Side-chain swaps in a minibinder against a Bro-N domain-containing protein

The target is a bacterial Bro-N domain-containing protein: MSDEQVPAIGGKSFEDMKQANEHGAEYWSARDIQPLLGYDQWRRFENAVKKAQTSCEQSGNDCDHHFASAGKPITGGKGAVQVVTDYHLSRFACYLIAQNGDPRKPEIAQAQRYFAIQARRQELSDAHAADVERLELRRQAAEQFKNLSGAARRAGVSNPMFGIFHDAGYKGMYGGLGNEAIKKRKGVPAKDQLMDRMDATELAANQFRMTQTREKLARDGVKTEQRAIQTHENVGKEVRAAIQRIGGTPPENIPPAEPIKAVEKRLKRAKPKLVLDGPDAQGLLGAAGEPEAHTPEALPEV

The starting binder: MRRLIRRLERLLRRFFRRRRRRDYARPAAARAFRAVRRLQRRRSNGRITEEDERRLRWFLAFAEIAADQLERDR

Predicted complex (target, then binder):
Amino acid sequence: MSDEQVPAIGGKSFEDMKQANEHGAEYWSARDIQPLLGYDQWRRFENAVKKAQTSCEQSGNDCDHHFASAGKPITGGKGAVQVVTDYHLSRFACYLIAQNGDPRKPEIAQAQRYFAIQARRQELSDAHAADVERLELRRQAAEQFKNLSGAARRAGVSNPMFGIFHDAGYKGMYGGLGNEAIKKRKGVPAKDQLMDRMDATELAANQFRMTQTREKLARDGVKTEQRAIQTHENVGKEVRAAIQRIGGTPPENIPPAEPIKAVEKRLKRAKPKLVLDGPDAQGLLGAAGEPEAHTPEALPEV
Amino acid sequence: MRRLIRRLERLLRRFFRRRRRRDYARPAAARAFRAVRRLQRRRSNGRITEEDERRLRWFLAFAEIAADQLERDR
Repeated sequence: MSDEQVPAIGGKSFEDMKQANEHGAEYWSARDIQPLLGYDQWRRFENAVKKAQTSCEQSGNDCDHHFASAGKPITGGKGAVQVVTDYHLSRFACYLIAQNGDPRKPEIAQAQRYFAIQARRQELSDAHAADVERLELRRQAAEQFKNLSGAARRAGVSNPMFGIFHDAGYKGMYGGLGNEAIKKRKGVPAKDQLMDRMDATELAANQFRMTQTREKLARDGVKTEQRAIQTHENVGKEVRAAIQRIGGTPPENIPPAEPIKAVEKRLKRAKPKLVLDGPDAQGLLGAAGEPEAHTPEALPEV
Repeated sequence: MRRLIRRLERLLRRFFRRRRRRDYARPAAARAFRAVRRLQRRRSNGRITEEDERRLRWFLAFAEIAADQLERDR
């Protein structure tokens, strides 16, 4: 009997049956999976494989690399070698086969539970990675804003005009809308910083705009305030035109994301308890366990 | 879209695989190229969402700008 979450038979788990082809891609032989899932007859298992393959095709997925036909050499009753039908299955294919199986079979029920847990772990891992990416991009945008302000000063932008300089980038990229107009269009509260309400993609786009502007100010030797402002607006327009040329959603039509502080709070709560499982770790993290090393910096609105 | 991706693949082969490391020192271009590759993999695996389609189009736009600049700087 299996003694844990992973499906197993004869002391060999589903994960132990994993093989790799000549390109390093992982696969399972359907002939190996058949008894793991409690099928006595190949024909019944092959029907389950084909049903899962049909389900994959019906959902619009590219299924060729998930269900690869293969031959498996076997030795016949008189020592002759013959090739029987087999399939090289991806992990996803194995999941689909289990999902389309009869849950009253103990082996299928175990496999369904195992793959549901694996899918949930992957979802949580993906969500965590997305939160980390957005927070990192938010911090990088703050750094690029600071660096661009320095480049603007070297290019001749005076202190009273920094707001206009930065707003020119938004006007170029957002179809004439400056910071406050973008907030109004998107329903972002006036008290919020606009970049705190950008998703990862919008943050990356604005970071790209700022980086490109900094490089162009230097490359073109810009030394006057008017040329610097014009350069920023032109870079914004170039980014906008490229997005429109390939049919992307205009930046002003992207819905606002949740506030970045919610992401930061979520990441703090997700700090691994596994770091704290050791008896000594609990004592080490008592009074000092609170300092997470990073906090988003307050950023000027443009 | 496929035409832009083929252009980017040729550009990568020409400028980056030919070990022109200084041309590859533009982090924004490298980010855009990696994002396009990652999202194309998700598309081929059937895992692409509507938001991923929007991201792919935007990163293709950034990569096109970067590619144009690399070609001008030759």

All structures and binding effects here are computed predictions, not measurements.

Trial 1. The sequence containing R57N and I65S is predicted to bind far more loosely than the start. On the binder's third helix, R57 hydrogen-bonds to the backbone of target I246, while I65 rests against target F208, E238, V239 and A242. The variant finds no reliable pose. Short polar side chains may lack the reach and nonpolar surface needed, but either swap could be responsible.

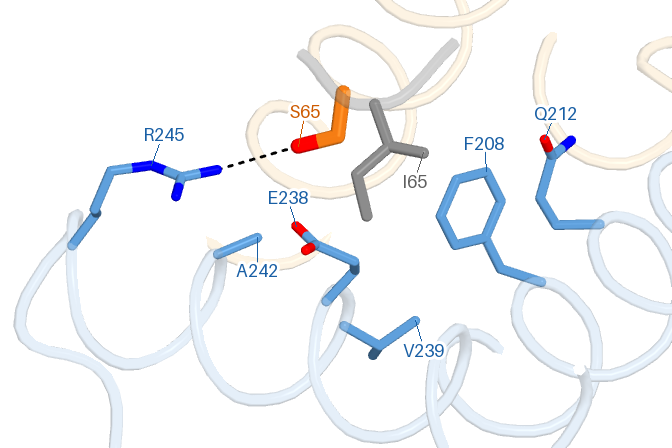
I65S near target F208, V239 and A242, with the old side chain gray, the new one orange and target residues blue. Each close-up shows one of several predicted models, with close polar atoms joined by dashes; the discussion ignores those that don't recur across predictions.

Trial 2. With L60I and E64V, the modelled association deteriorates. Binder L60 only grazes target I246, and E64 forms a salt bridge with target R245. Valine cannot keep that bridge, and both replacements are beta-branched, which helices tend to disfavor. With no dependable pose, these explanations remain guesses.

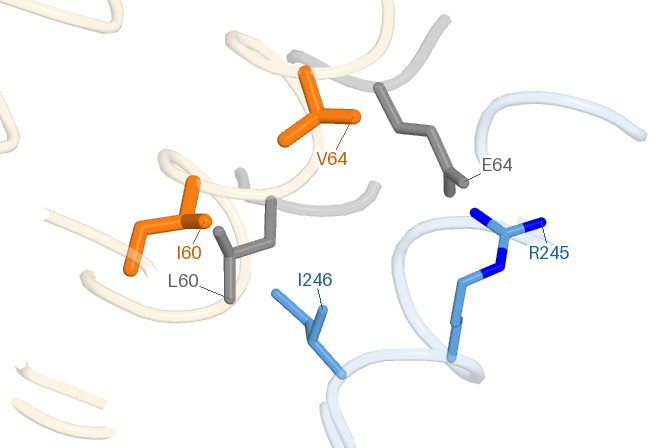
L60I and E64V beside target R245 and I246.

Trial 3. If you make R31I and W58Y, predicted binding goes up, and this becomes the best design so far. On the binder's second helix, R31 gives up hydrogen bonds to target Q140 and Q207, and I31 finds no lasting partner. Y58 keeps the tryptophan's packing against target T201, A205, I243 and I254, plus its hydrogen bond to the T249 backbone. A smaller aromatic ring seems sufficient, though the contacts don't explain the gain.

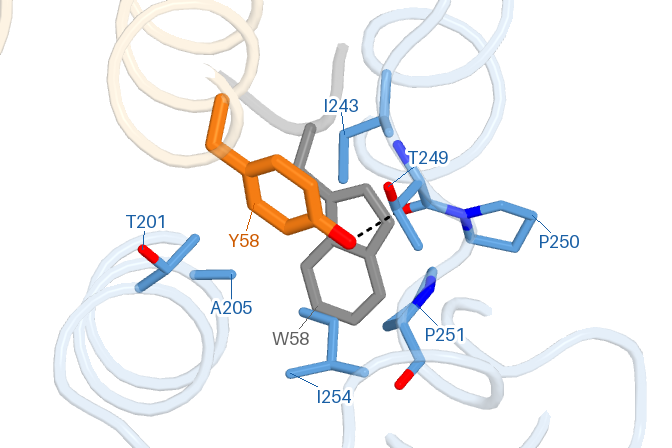
W58Y among target T201, A205, I243, T249 and I254.

Trial 4. The likely effect of R38L and R55D is that binding gets neither stronger nor weaker, so neither is kept. Both binder arginines lose salt bridges to target E133. L38 makes no stable contact, while D55 hydrogen-bonds to target T201. The pose shifts and binder R34 takes over the pairing with E133, which may offset the losses.

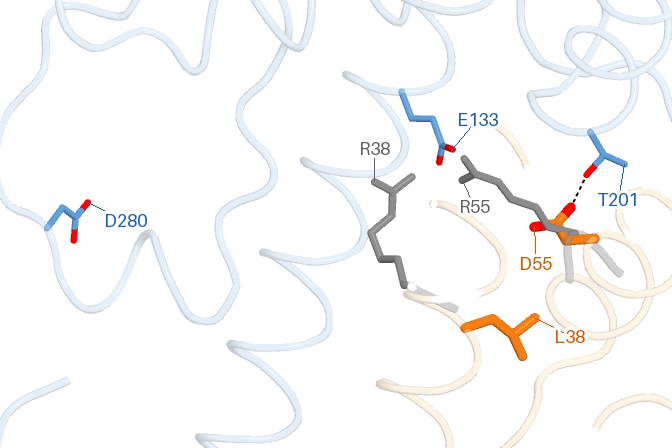
R55D and R38L with target E133 and T201.

Trial 5. When it comes to L60F and A61R, predicted binding gets much worse. Binder A61 sits against target A242 and I243, and L60 brushes target I246. The model cannot place the variant with confidence. A long, charged arginine plausibly overfills the alanine's nonpolar spot, although the bulkier F60 could contribute.

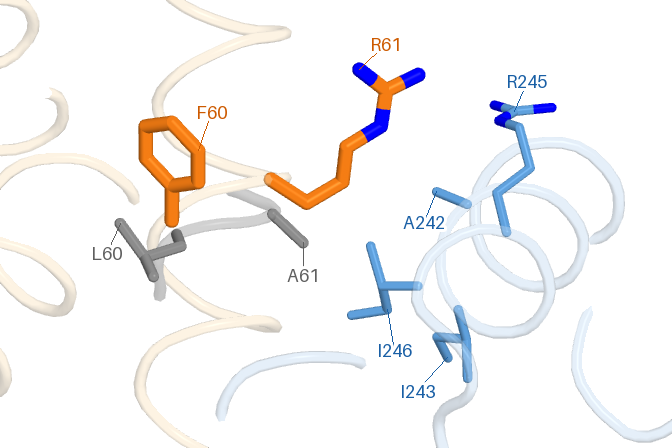
A61R and L60F near target A242, I243 and I246.

Trial 6. Per the model, binding after R2I and R47K stays about level with the best design so far, and both are dropped. Position 2, on the binder's first helix, has no consistent contact before or after. In a binder loop, R47 lies against target Q122 and pairs with D126, whereas K47 holds neither. That salt bridge looks dispensable.

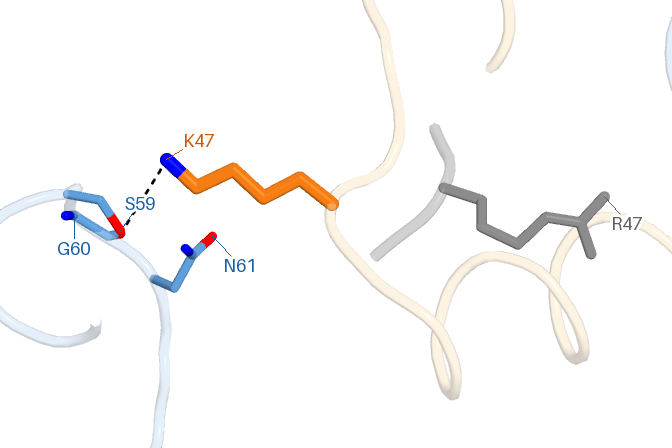
R47K near target S59, G60 and N61, with the old binder overlaid on the new pose.

Trial 7. The sequence containing R43Y and R55L is predicted to bind more tightly and becomes the best design so far. Binder R43 only skims target H65, but Y43 packs against it, as suits a flat aromatic ring. L55 gives up the salt bridge to target E133 and just touches T201. In the shifted pose, binder I31 reaches target L137 and binder R41 engages target Q122 and D126, while the bridge from binder E64 to target R245 disappears. The new packing may outweigh the lost charge pairs, but neither swap can be credited alone.

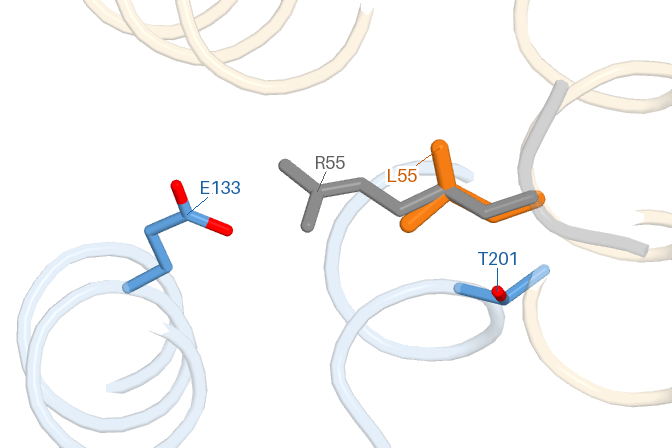
R55L with target E133 and T201.

Trial 8. With R42Y and E64A, the modelled association deteriorates sharply. Binder R42 loses its salt bridge to target D126, and Y42 merely brushes target D62. E64, by now only grazing target I246, becomes an alanine with no steady partner. The binder moves, costing R41 its own bridge to D126 and I31 its contact with target L137. This suggests that positive charge near D126 helps hold the second helix, though E64A may matter too.

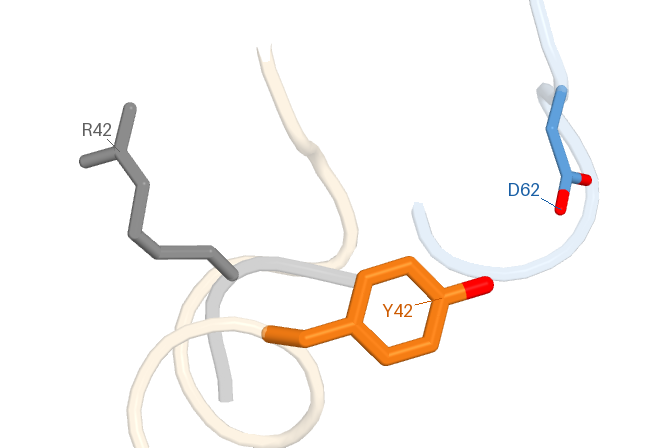
R42Y near target D62, with the old binder overlaid on the new pose.

Trial 9. If you make Y24L and R38V, predicted binding goes down. Y24, in a binder loop, packs against target T211 and E215, while L24 makes only glancing contact with target F208 and Q212. V38 cannot pair with target E133, and binder R42 loses target D126 as the pose shifts. Losing R38 was tolerated in trial 4, which points tentatively to the missing tyrosine, although the design has changed since.

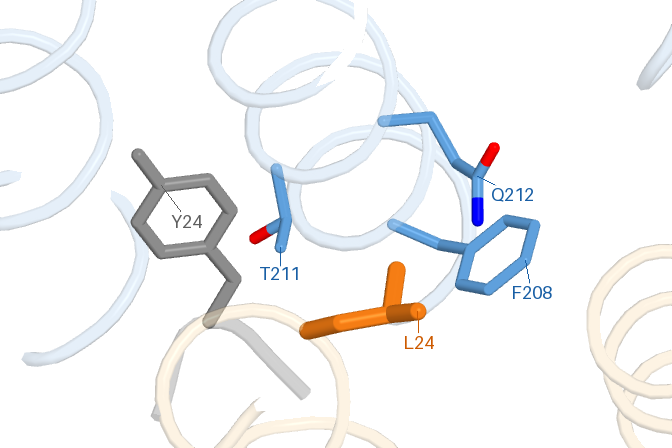
Y24L near target F208, T211 and Q212, with the old binder overlaid on the new pose.

Trial 10. The likely effect of R54K and F62Y is that binding gets much weaker. Binder R54 pairs with target D199 and lies against T249, but K54 only skims T201. Y62 keeps the phenylalanine's contacts with target A204, A205 and F208 and adds V239. Its hydroxyl may fit poorly among these nonpolar residues, perhaps prompting the shift that pulls binder I31 and R41 off their partners. R54K could share the blame.

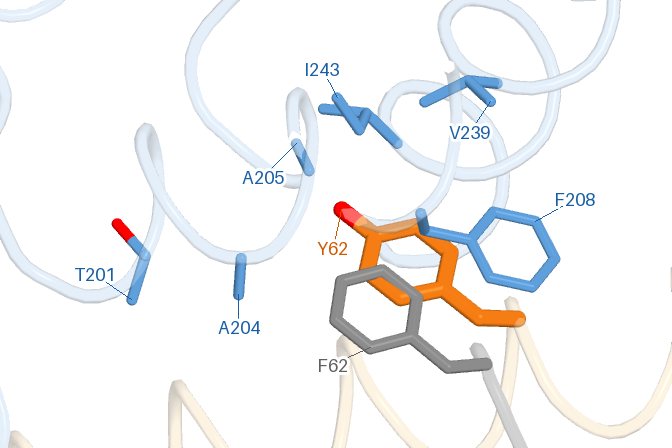
F62Y among target A204, A205, F208 and V239.

Trial 11. When it comes to Y24Q and A61L, predicted binding gets worse. Binder Q24 holds neither target T211 nor E215. L61 still meets target A242 but trades I243 for I246. The pose shifts, separating binder Y43 from target H65 and breaking the hydrogen bond from binder R57 to the target's I246 backbone. Together with trials 5 and 9, this suggests that 61 should stay small and 24 aromatic.

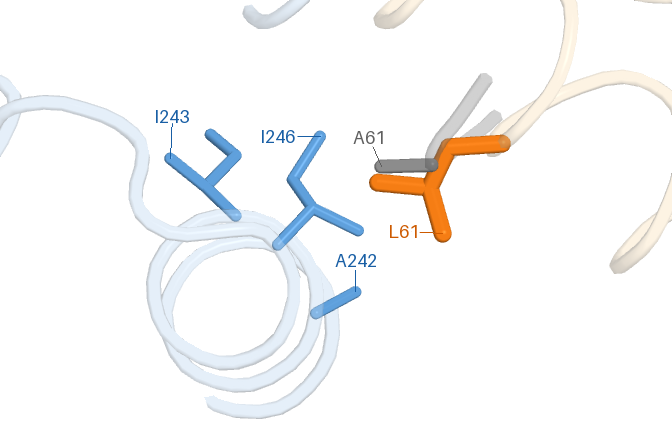
A61L against target A242, I243 and I246.

Trial 12. Per the model, binding after R57M and Y58K moves steeply downward, leaving no trustworthy pose. Methionine's side chain cannot donate the hydrogen bond that binder R57 gives the target's I246 backbone. Lysine puts a charge where the Y58 ring nestles among target T201, A205, I243, G248 and I254. Either loss could plausibly unseat the third helix.

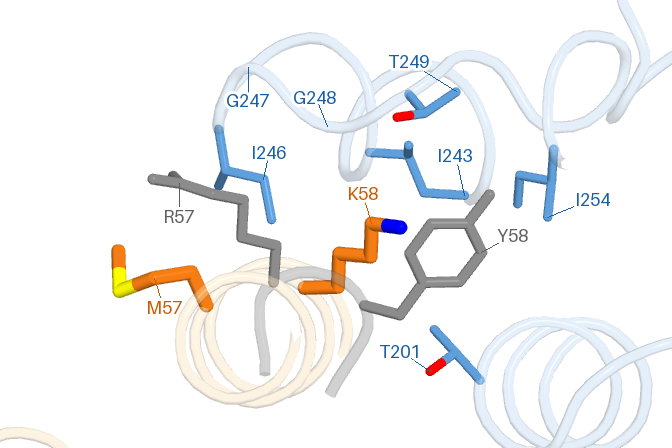
Y58K and R57M near target T201, I243, I246 and I254.

Trial 13. The sequence containing A35I and F62M is predicted to bind more tightly and becomes the best design so far. Binder I35 only brushes target E133, as the alanine did. M62 covers the same target A204, A205 and F208 as the phenylalanine. Elsewhere, binder L55 gains target A200 and Y58 gains T249, while R54 loses its bridge to D199. Flexible, nonpolar methionine may let the helix settle better, but the contacts don't show which swap helps.

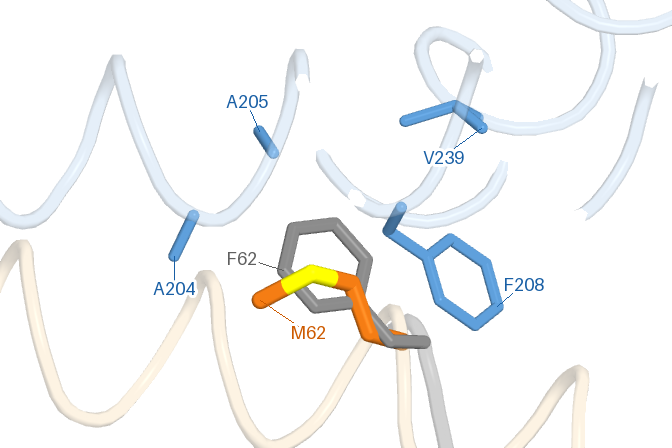
F62M against target A204, A205, F208 and V239.

Trial 14. With R54Q and R57K, the modelled association seems to hold, and neither is carried forward. Binder Q54 keeps the arginine's contact with target T249 and adds hydrogen bonds to it. K57 hydrogen-bonds to the backbone of target G247 instead of I246. Given trials 1 and 12, a long, positively charged donor may be what suits position 57.

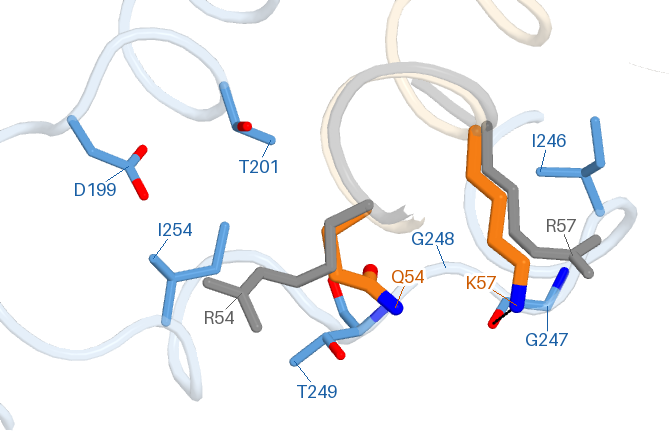
R54Q and R57K beside target I246, G247, G248 and T249.

The best design overall comes from trial 13. It carries R31I, A35I, R43Y, R55L, W58Y and F62M, and is predicted to bind far better than the start.

Its sequence: MRRLIRRLERLLRRFFRRRRRRDYARPAAAIAFRIVRRLQRRYSNGRITEEDERLLRYFLAMAEIAADQLERDR

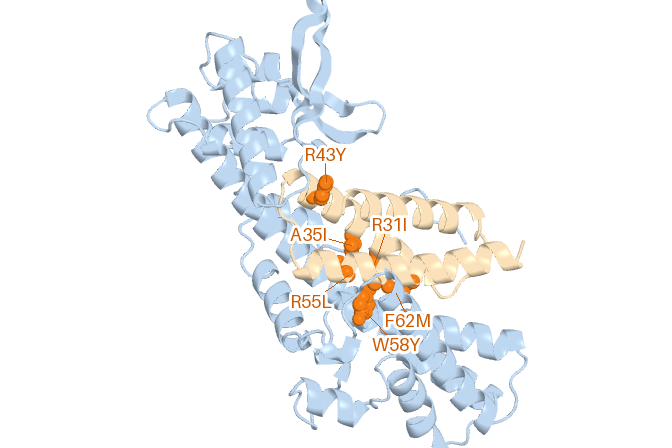
The final complex, with the target pale blue, the binder pale orange and side chains changed from the start as orange spheres.

So what does this target want? Since every swap came in a pair, preferences at single positions are inferences. The predictions favor a nonpolar face on the binder's third helix: an aromatic ring at 58 against target A205, I243 and I254, a small alanine at 61 against A242 and I243, methionine or phenylalanine at 62 against A204, A205 and F208, and isoleucine at 65 against F208 and V239. Beside this face, arginine or lysine at 57 reaches the target backbone, and leucine at 55 covers A200 and T201.

Farther along the interface, they favor binder arginines at 41 and 42 near target D126, isoleucine at 31 against L137, and tyrosines at 24 and 43 against T211 and H65, respectively. The salt bridges from binder 47, 54 and 55 appear expendable. Avoid bulk at 61, charge at 58, polar groups at 62 and 65, and removing the ring at 24 or the charge at 42 or 57. Replacements at 60 and 64 also appear only in designs with weaker predicted binding, so those are best left alone.